# Side-chain swaps in a minibinder against a PadR-like regulator

The target was a PadR-like family transcriptional regulator from Actinomycetes.

Target sequence: MADKTTAARQTQWLRGVLDLAVLALLAESGEDYGYTLLQRLGEAGMPDMKAGTLYPLLNRLAADGLVRAEWRAGEGGPGRKFFALTDEGRKVLSEQGPKWTEFAKNAVAVVERGVRA

Starting binder: SDDEIRKNLMKLTEEEIIKFFKYLAKKYRGGAEEFLEFLRKFTKKQLLKGLRALENYLEKNPGDETMYQVFDAVVDVLFEMYGEEVFEEYDAMQ

Predicted starting complex, target first:
Amino acid sequence: MADKTTAARQTQWLRGVLDLAVLALLAESGEDYGYTLLQRLGEAGMPDMKAGTLYPLLNRLAADGLVRAEWRAGEGGPGRKFFALTDEGRKVLSEQGPKWTEFAKNAVAVVERGVRA
Amino acid sequence: SDDEIRKNLMKLTEEEIIKFFKYLAKKYRGGAEEFLEFLRKFTKKQLLKGLRALENYLEKNPGDETMYQVFDAVVDVLFEMYGEEVFEEYDAMQ
Repeated sequence: MADKTTAARQTQWLRGVLDLAVLALLAESGEDYGYTLLQRLGEAGMPDMKAGTLYPLLNRLAADGLVRAEWRAGEGGPGRKFFALTDEGRKVLSEQGPKWTEFAKNAVAVVERGVRA
Repeated sequence: SDDEIRKNLMKLTEEEIIKFFKYLAKKYRGGAEEFLEFLRKFTKKQLLKGLRALENYLEKNPGDETMYQVFDAVVDVLFEMYGEEVFEEYDAMQ
């Protein structure tokens, strides 16, 4: 279990990749709703992810045309809002995901050299 | 009436708010737009109190799919009416 200092650092690290992470999770699931995405991000090692961070991002991604939102019928209630990638969202993920991955590999290498020194 | 309970929401306990939201979810079954329209009648403070009650409830009842639907609707209305800044306010309420 991460302490408060570690959680704060992980939140800071996440800011640089959160949009790609959300696009990637949606590509994996096809579609999902916001609370499930919040839980999946936490399970991926981001336990301090809050609704106040994720929901504004989802709306910005929708306004940018990378994600679409749809209300659908739900069992026993008024309905749920699902999010899914648009074609443009999938294009952004396919183009920027590998670039982020290469950046991350370089950052890992630098950090690992420092730790070993 | 539903409007009387809505107007007095700030006087309700979290348990009473959850009871009200369960009632509303059933009343508006399959009617997301009508439910959103009713939620737009709430004040900002009422919606934030409701959202906190929902979050606390769902933490203890993670399988309650109906109440996730209410949660999503309250979030949607809050964002629509007040923009993303309202969630900074929500986070600070803890």

All structures and binding effects described here were computed, not measured.

## L36Y and F79Y

Together, L36Y and F79Y were predicted to diminish binding. The binder's Leu36 had rested against the target's Trp71, but tyrosine found no lasting partner, and binder Asp76 also lost touch with that tryptophan. Tyr79 kept the old contact with target Asn59, so the trouble probably lay around Trp71.

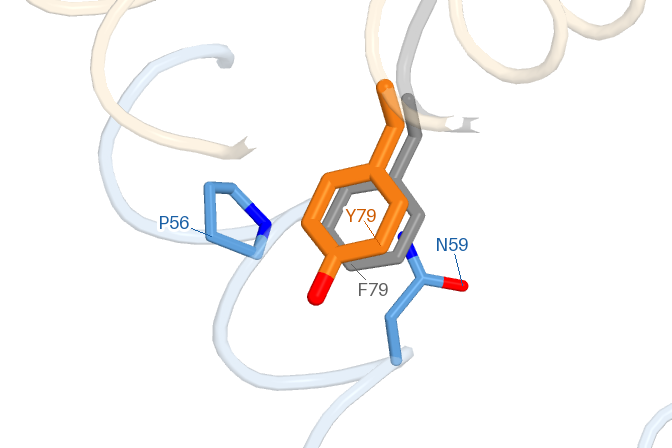
F79Y near target Pro56 and Asn59, with the old side chain gray, the new one orange and target residues blue. Only one of the repeated predictions is pictured each time, with dashes for its possible hydrogen bonds; the description keeps to bonds found in a majority of the models.

## L36V, T66D, D76A and E84D

The calculation disfavored the variant carrying L36V, T66D, D76A and E84D. The shorter Val36 no longer reached the target's Trp71, while Asp66 stayed beside target Gly76. Ala76 gave up the salt bridge to target Lys81, and Asp84, one carbon shorter than glutamate, lost the one to target Arg60. Any of these losses could have contributed.

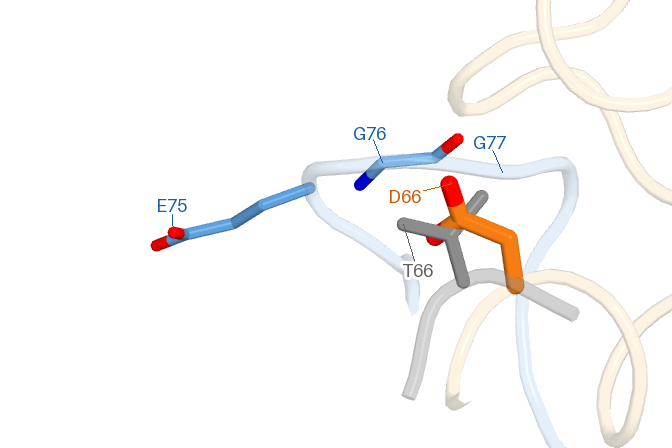
T66D beside target Glu75, Gly76 and Gly77.

## F71W, D72E, A73L and E84M

Combining F71W, D72E, A73L and E84M was predicted to weaken binding. On the binder's fifth helix, the new tryptophan left target Tyr35 for Ala51 and Gly52, and Leu73 reached target Trp71 and Pro78. Glu72 traded a salt bridge with target Arg80 for a hydrogen bond to Tyr55, while Met84 could not pair with target Arg60. The added nonpolar contact may not have repaid the lost charge pairs.

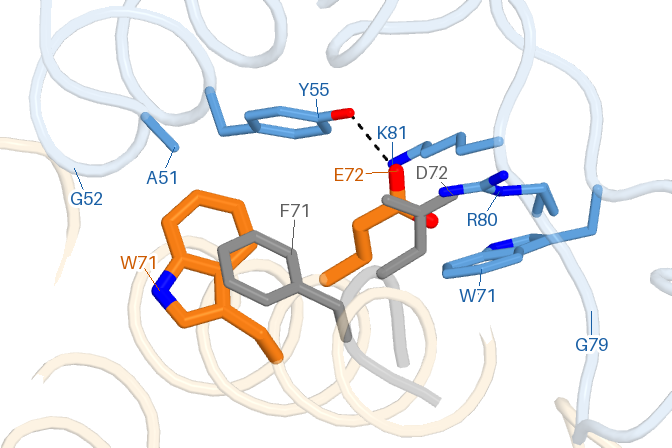
D72E and F71W with target Ala51, Gly52, Tyr55, Trp71, Arg80 and Lys81.

## A25P and F71K

Predicted binding fell sharply with A25P and F71K. The binder's Phe71 had lain against target Tyr35 and Tyr55, and the flexible, charged lysine held neither. Pro25 drew closer to target Gly77 and Pro78, but binder Gly30 lost its backbone hydrogen bond to that loop. Removing an aromatic ring and putting proline into a helix were both plausible costs.

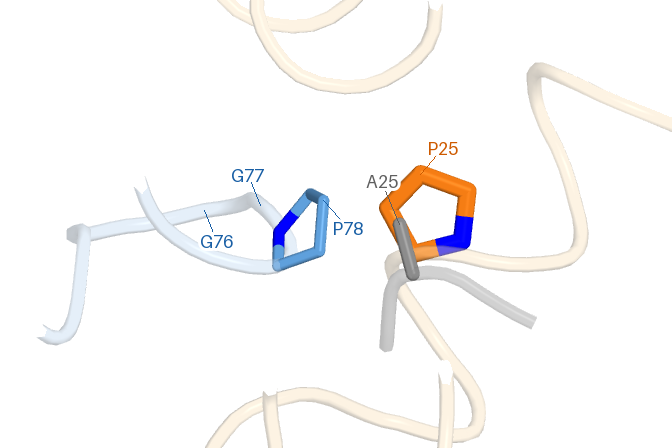
A25P next to target Gly76, Gly77 and Pro78.

## A32P

On its own, A32P left predicted binding about level. The binder's Ala32, in the third helix, had touched target Trp71 and Pro78 and made a backbone hydrogen bond with the latter. Proline, which has no amide hydrogen, kept only the Trp71 contact, suggesting that this bond was dispensable. The starting design remained the incumbent.

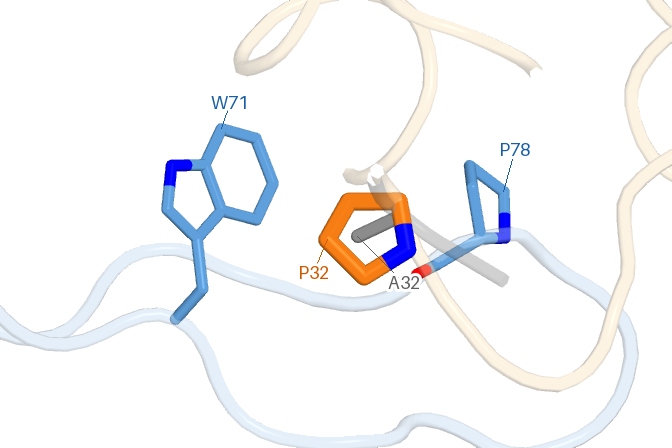
A32P with target Trp71 and Pro78.

## V75A, F79L, E84L and F87M

The calculation was indifferent to V75A, F79L, E84L and F87M as a set, and none was kept. Ala75 still met the target's Tyr55, and Leu79 shifted there from Asn59. Leu84 forfeited the salt bridge to target Arg60, whereas Met87 settled against target Ala51, Gly52 and Pro56. Gains and losses may have cancelled.

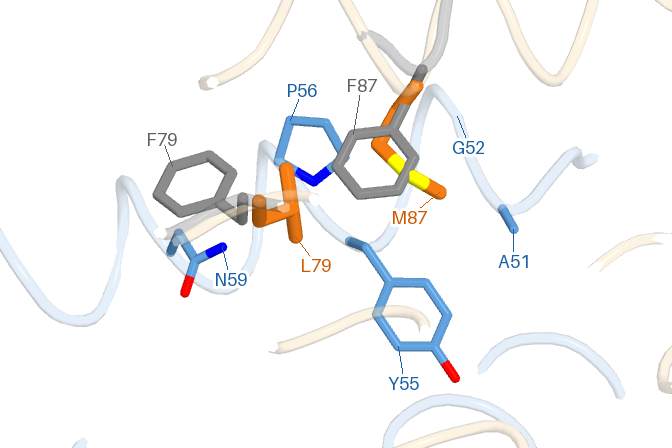
F87M and F79L near target Ala51, Gly52, Tyr55, Pro56 and Asn59.

## Y68F and D76R

The pairing of Y68F and D76R was strongly disfavored by the calculation, and the variant could not be placed reliably on the target. In the incumbent, Tyr68 touched target Tyr35 and Arg80, and Asp76 paired with target Lys81. Phenylalanine removed only a hydroxyl, whereas arginine would have brought a positive charge toward that lysine, making D76R the likelier cause.

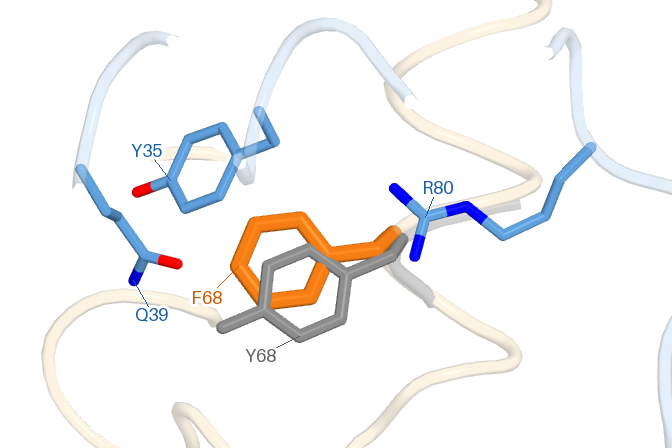
Y68F with target Tyr35, Gln39 and Arg80, the variant overlaid on the earlier design's pose.

## A25L, Y68R, F79H and E84K

A variant with A25L, Y68R, F79H and E84K was predicted to diminish binding greatly. No trustworthy arrangement emerged, so the new contacts were unknown. Judging from the incumbent, Arg68 would have faced target Arg80 and Lys84 would have faced target Arg60. Repulsion was a reasonable guess, although the bulkier Leu25 and more polar His79 could also have mattered.

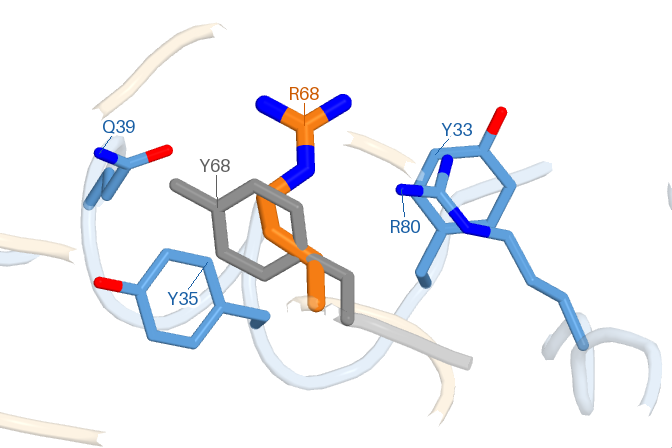
Y68R among target Tyr33, Tyr35, Gln39 and Arg80.

## R29A and Y68F

R29A with Y68F was disfavored by the calculation. Phe68 preserved the tyrosine's contacts with target Tyr35 and Arg80, which reinforced the earlier suspicion of D76R. Ala29, in a binder loop, still touched target Gly77 but lost Gly76, as did binder Thr66. A looser hold on that glycine-rich loop may have explained the drop.

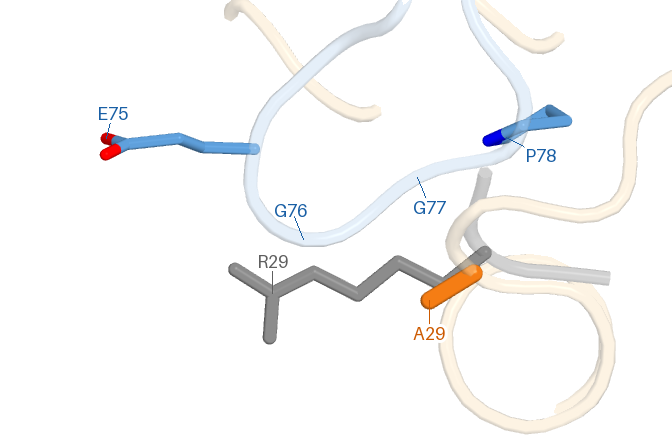
R29A alongside target Glu75, Gly76, Gly77 and Pro78.

## A32S and L36F

Swapping in A32S and L36F lowered predicted binding. Phe36 maintained contact with the target's Trp71, but the more polar Ser32 lost both that contact and the backbone bond to target Pro78. Binder Thr66 and Gln69 also shed contacts with the target loop. Since A32P had lost the same bond harmlessly, these wider changes seemed the better explanation.

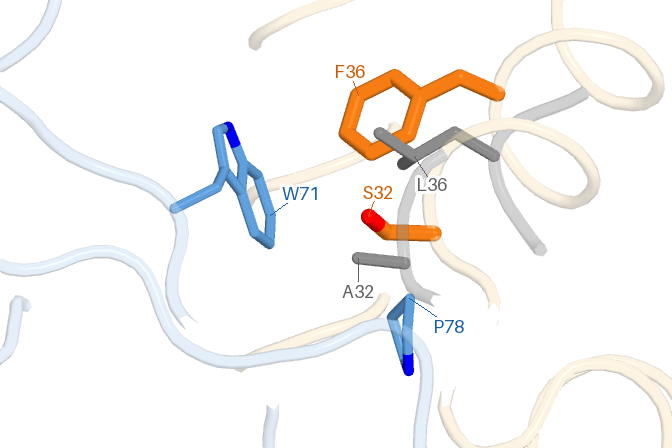
A32S and L36F with target Trp71 and Pro78.

## Q69L

Q69L was predicted to boost binding, and this variant became the incumbent. The binder's Gln69 had hydrogen-bonded to the backbone of target Glu75 and Gly79. Leucine gave that up, stayed against target Pro78, Gly79 and Arg80, and reached Tyr33. Farther away, binder Glu55 gained a hydrogen bond to the target's Gly52 backbone, and binder Glu59 formed a salt bridge with target Lys50. The benefit may therefore have come partly from a shift in how the whole binder sat.

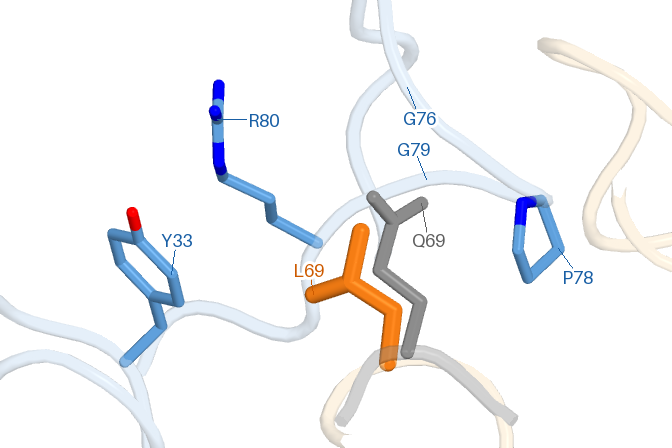
Q69L with target Tyr33, Gly76, Pro78, Gly79 and Arg80, the old binder overlaid on the new pose.

## E59S, Y68W, A73V and F87L

The calculation heavily disfavored E59S, Y68W, A73V and F87L together, and gave no dependable binding geometry. Ser59 could not have sustained the salt bridge to target Lys50. Trp68 and Val73 added bulk where the incumbent met target Tyr35, Leu38 and Trp71, while Leu87 removed a ring from beside target Pro56. No single swap could be blamed.

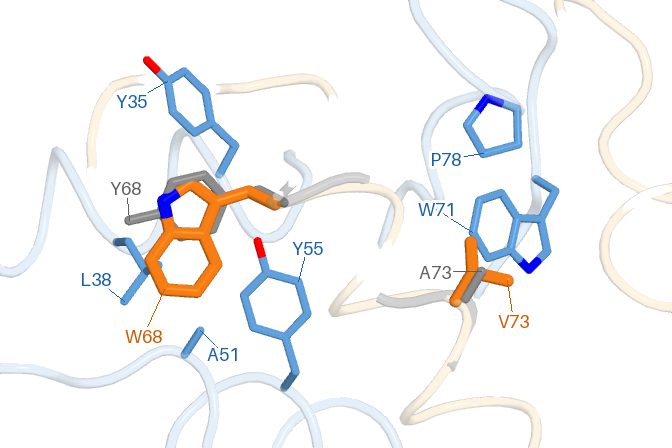
Y68W and A73V with target Tyr35, Leu38, Tyr55 and Trp71, the variant overlaid on the earlier design's pose.

## E59D and A73P

With E59D and A73P, predicted binding dropped steeply. The direct contacts explained little, since Asp59 still paired with target Lys50 and Pro73 still touched target Trp71. However, binder Glu65 and Leu69 both left target Tyr33. Proline may have distorted the fifth helix, which carried much of the interface.

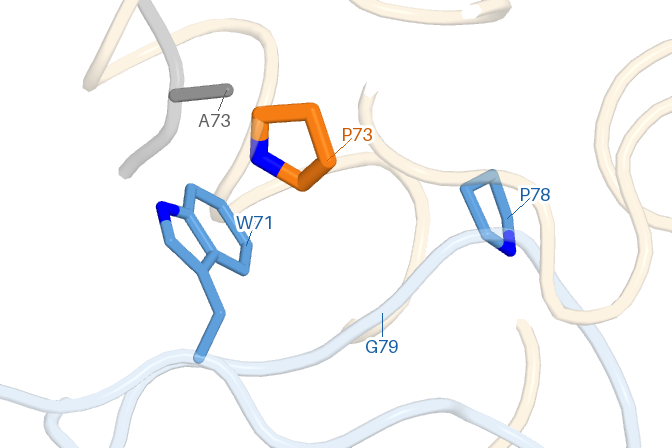
A73P near target Trp71, Pro78 and Gly79.

## A32P, L69A, D72S and F79W

The calculation favored A32P, L69A, D72S and F79W, and all four passed into the new incumbent. Pro32 lay against the target's Trp71 and Pro78, while Ala69 retained only Pro78 of the leucine's partners. Ser72 stayed by target Tyr55 and Trp71, where Asp72 had by then been making no salt bridge, so its charge was perhaps expendable. Trp79 covered target Asn59 and Arg60, and binder Tyr68 gained contact with target Tyr55. Smaller side chains may have let the helix settle differently, but no swap was isolated.

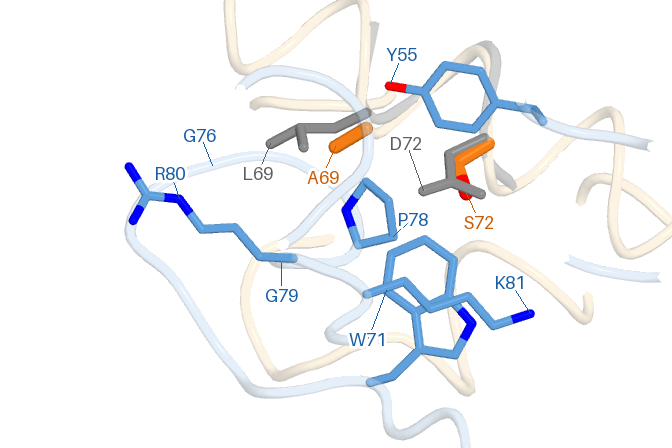
L69A and D72S with target Tyr55, Trp71, Pro78, Gly79, Arg80 and Lys81.

## Y68F and A69Q

Y68F plus A69Q was predicted to boost binding further, and both swaps entered the incumbent. Phe68 kept the contacts with target Tyr35, Leu38 and Tyr55. The restored Gln69 stretched along the target loop from Gly77 to Arg80 and hydrogen-bonded to the Gly79 backbone. Binder Gly30 and Gly31 also gained backbone bonds to target Gly77 and Pro78. The contacts pointed toward glutamine, though Y68F may have shared the credit. Its earlier replacement by leucine had been favored too, so the best residue here seemed to depend on its neighbors.

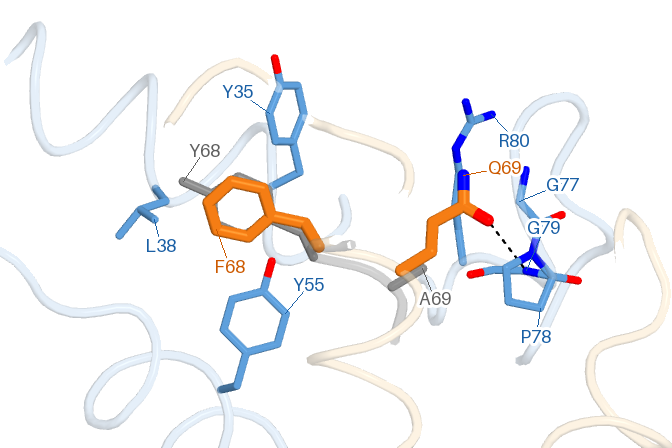
A69Q and Y68F with target Tyr35, Leu38, Tyr55 and the Gly77 to Arg80 stretch.

## P32V and P62L

Predicted binding hardly moved with P32V and P62L, so the incumbent stayed. Val32 regained a backbone hydrogen bond with target Pro78 while binder Gly31 lost its own, apparently an even trade. Leu62, like the proline before it, only grazed target Tyr35 and Gln39.

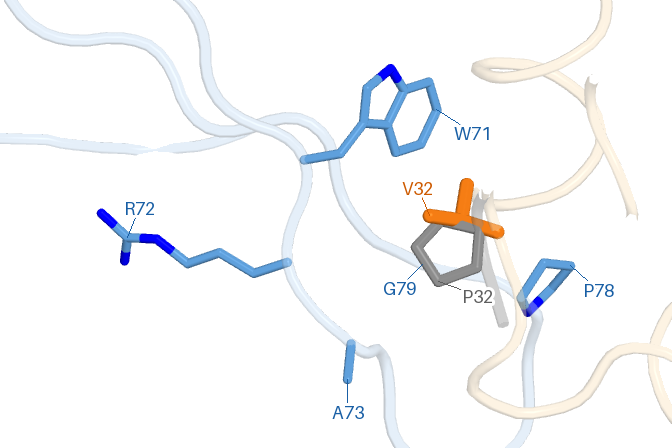
P32V with target Trp71, Arg72, Ala73, Pro78 and Gly79.

## F68K and S72I

F68K and S72I were together predicted to diminish binding severely. Lys68 held on to the target's Tyr35 but lost Leu38 and Tyr55, nonpolar surfaces better matched by a ring. The larger Ile72 reached target Tyr35, Trp71 and Lys81 as well as Tyr55, yet binder Gly30, Gly31 and Glu55 lost their hydrogen bonds to the target backbone. Its bulk may have pushed the partners out of register.

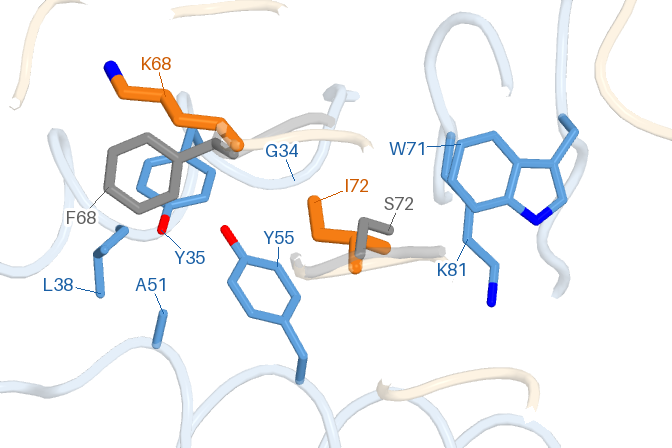
S72I and F68K among target Tyr35, Leu38, Ala51, Tyr55, Trp71 and Lys81.

## Q69D

The calculation neither favored nor disfavored Q69D, and it was not retained. Aspartate formed a salt bridge with the target's Arg80 but gave up Gly77, Pro78 and the hydrogen bond to Gly79. The new charge pair seemed roughly to offset the smaller footprint.

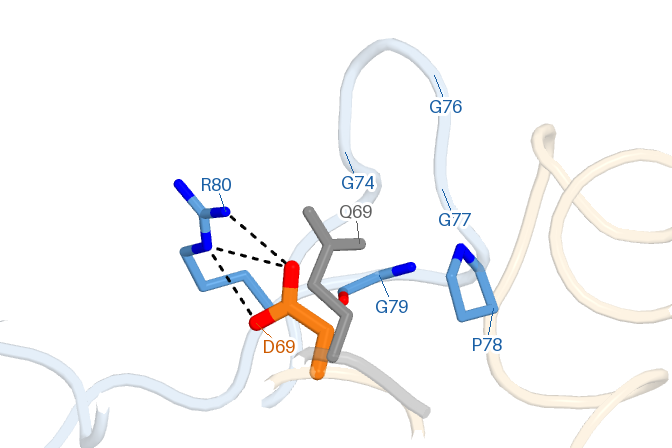
Q69D beside target Gly74 and the Gly76 to Arg80 stretch.

## The resulting design

The best design overall came from the Y68F and A69Q variant. It differed from the start by A32P, Y68F, D72S and F79W, had a confidently modelled interface, and was predicted to bind far better.

Final binder: SDDEIRKNLMKLTEEEIIKFFKYLAKKYRGGPEEFLEFLRKFTKKQLLKGLRALENYLEKNPGDETMFQVFSAVVDVLWEMYGEEVFEEYDAMQ

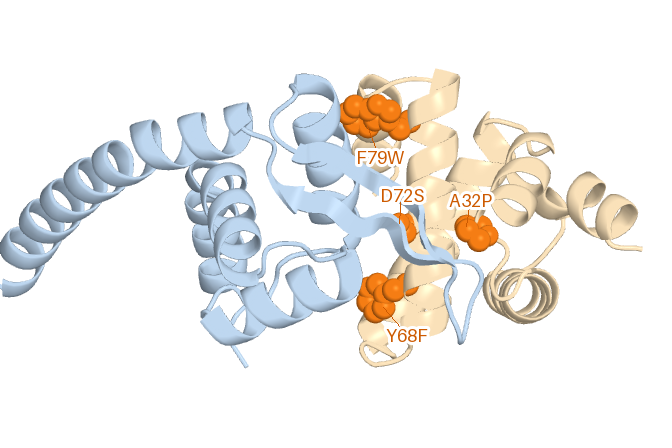
The whole final complex, with the target pale blue, the binder pale orange and side chains that differ from the start as orange spheres.

## What this target asked of a binder

The predictions favored aromatic rings at binder positions 68 and 71, against the target surface formed by Tyr35, Leu38, Ala51 and Tyr55. The best design also had a small serine at 72 and a tryptophan at 79 over target Asn59 and Arg60, although neither was tested alone.

Along the target's Gly76 to Arg80 stretch, the favored arrangement used backbone hydrogen bonds from binder Gly30 and Gly31. Position 69 accepted glutamine, leucine, alanine or aspartate, depending on context. Near target Trp71, the calculation preferred a compact nonpolar residue at binder position 32, leucine at 36 and alanine at 73.

Acidic binder residues suited the target's positive charges in the models, with Glu65 facing Arg80, Asp76 facing Lys81 and Glu84 facing Arg60. Variants that put a positive charge at binder position 68, 71, 76 or 84, or proline at helical position 25 or 73, were all strongly disfavored. Each carried other swaps as well, but the predictions favored designs that avoided those choices.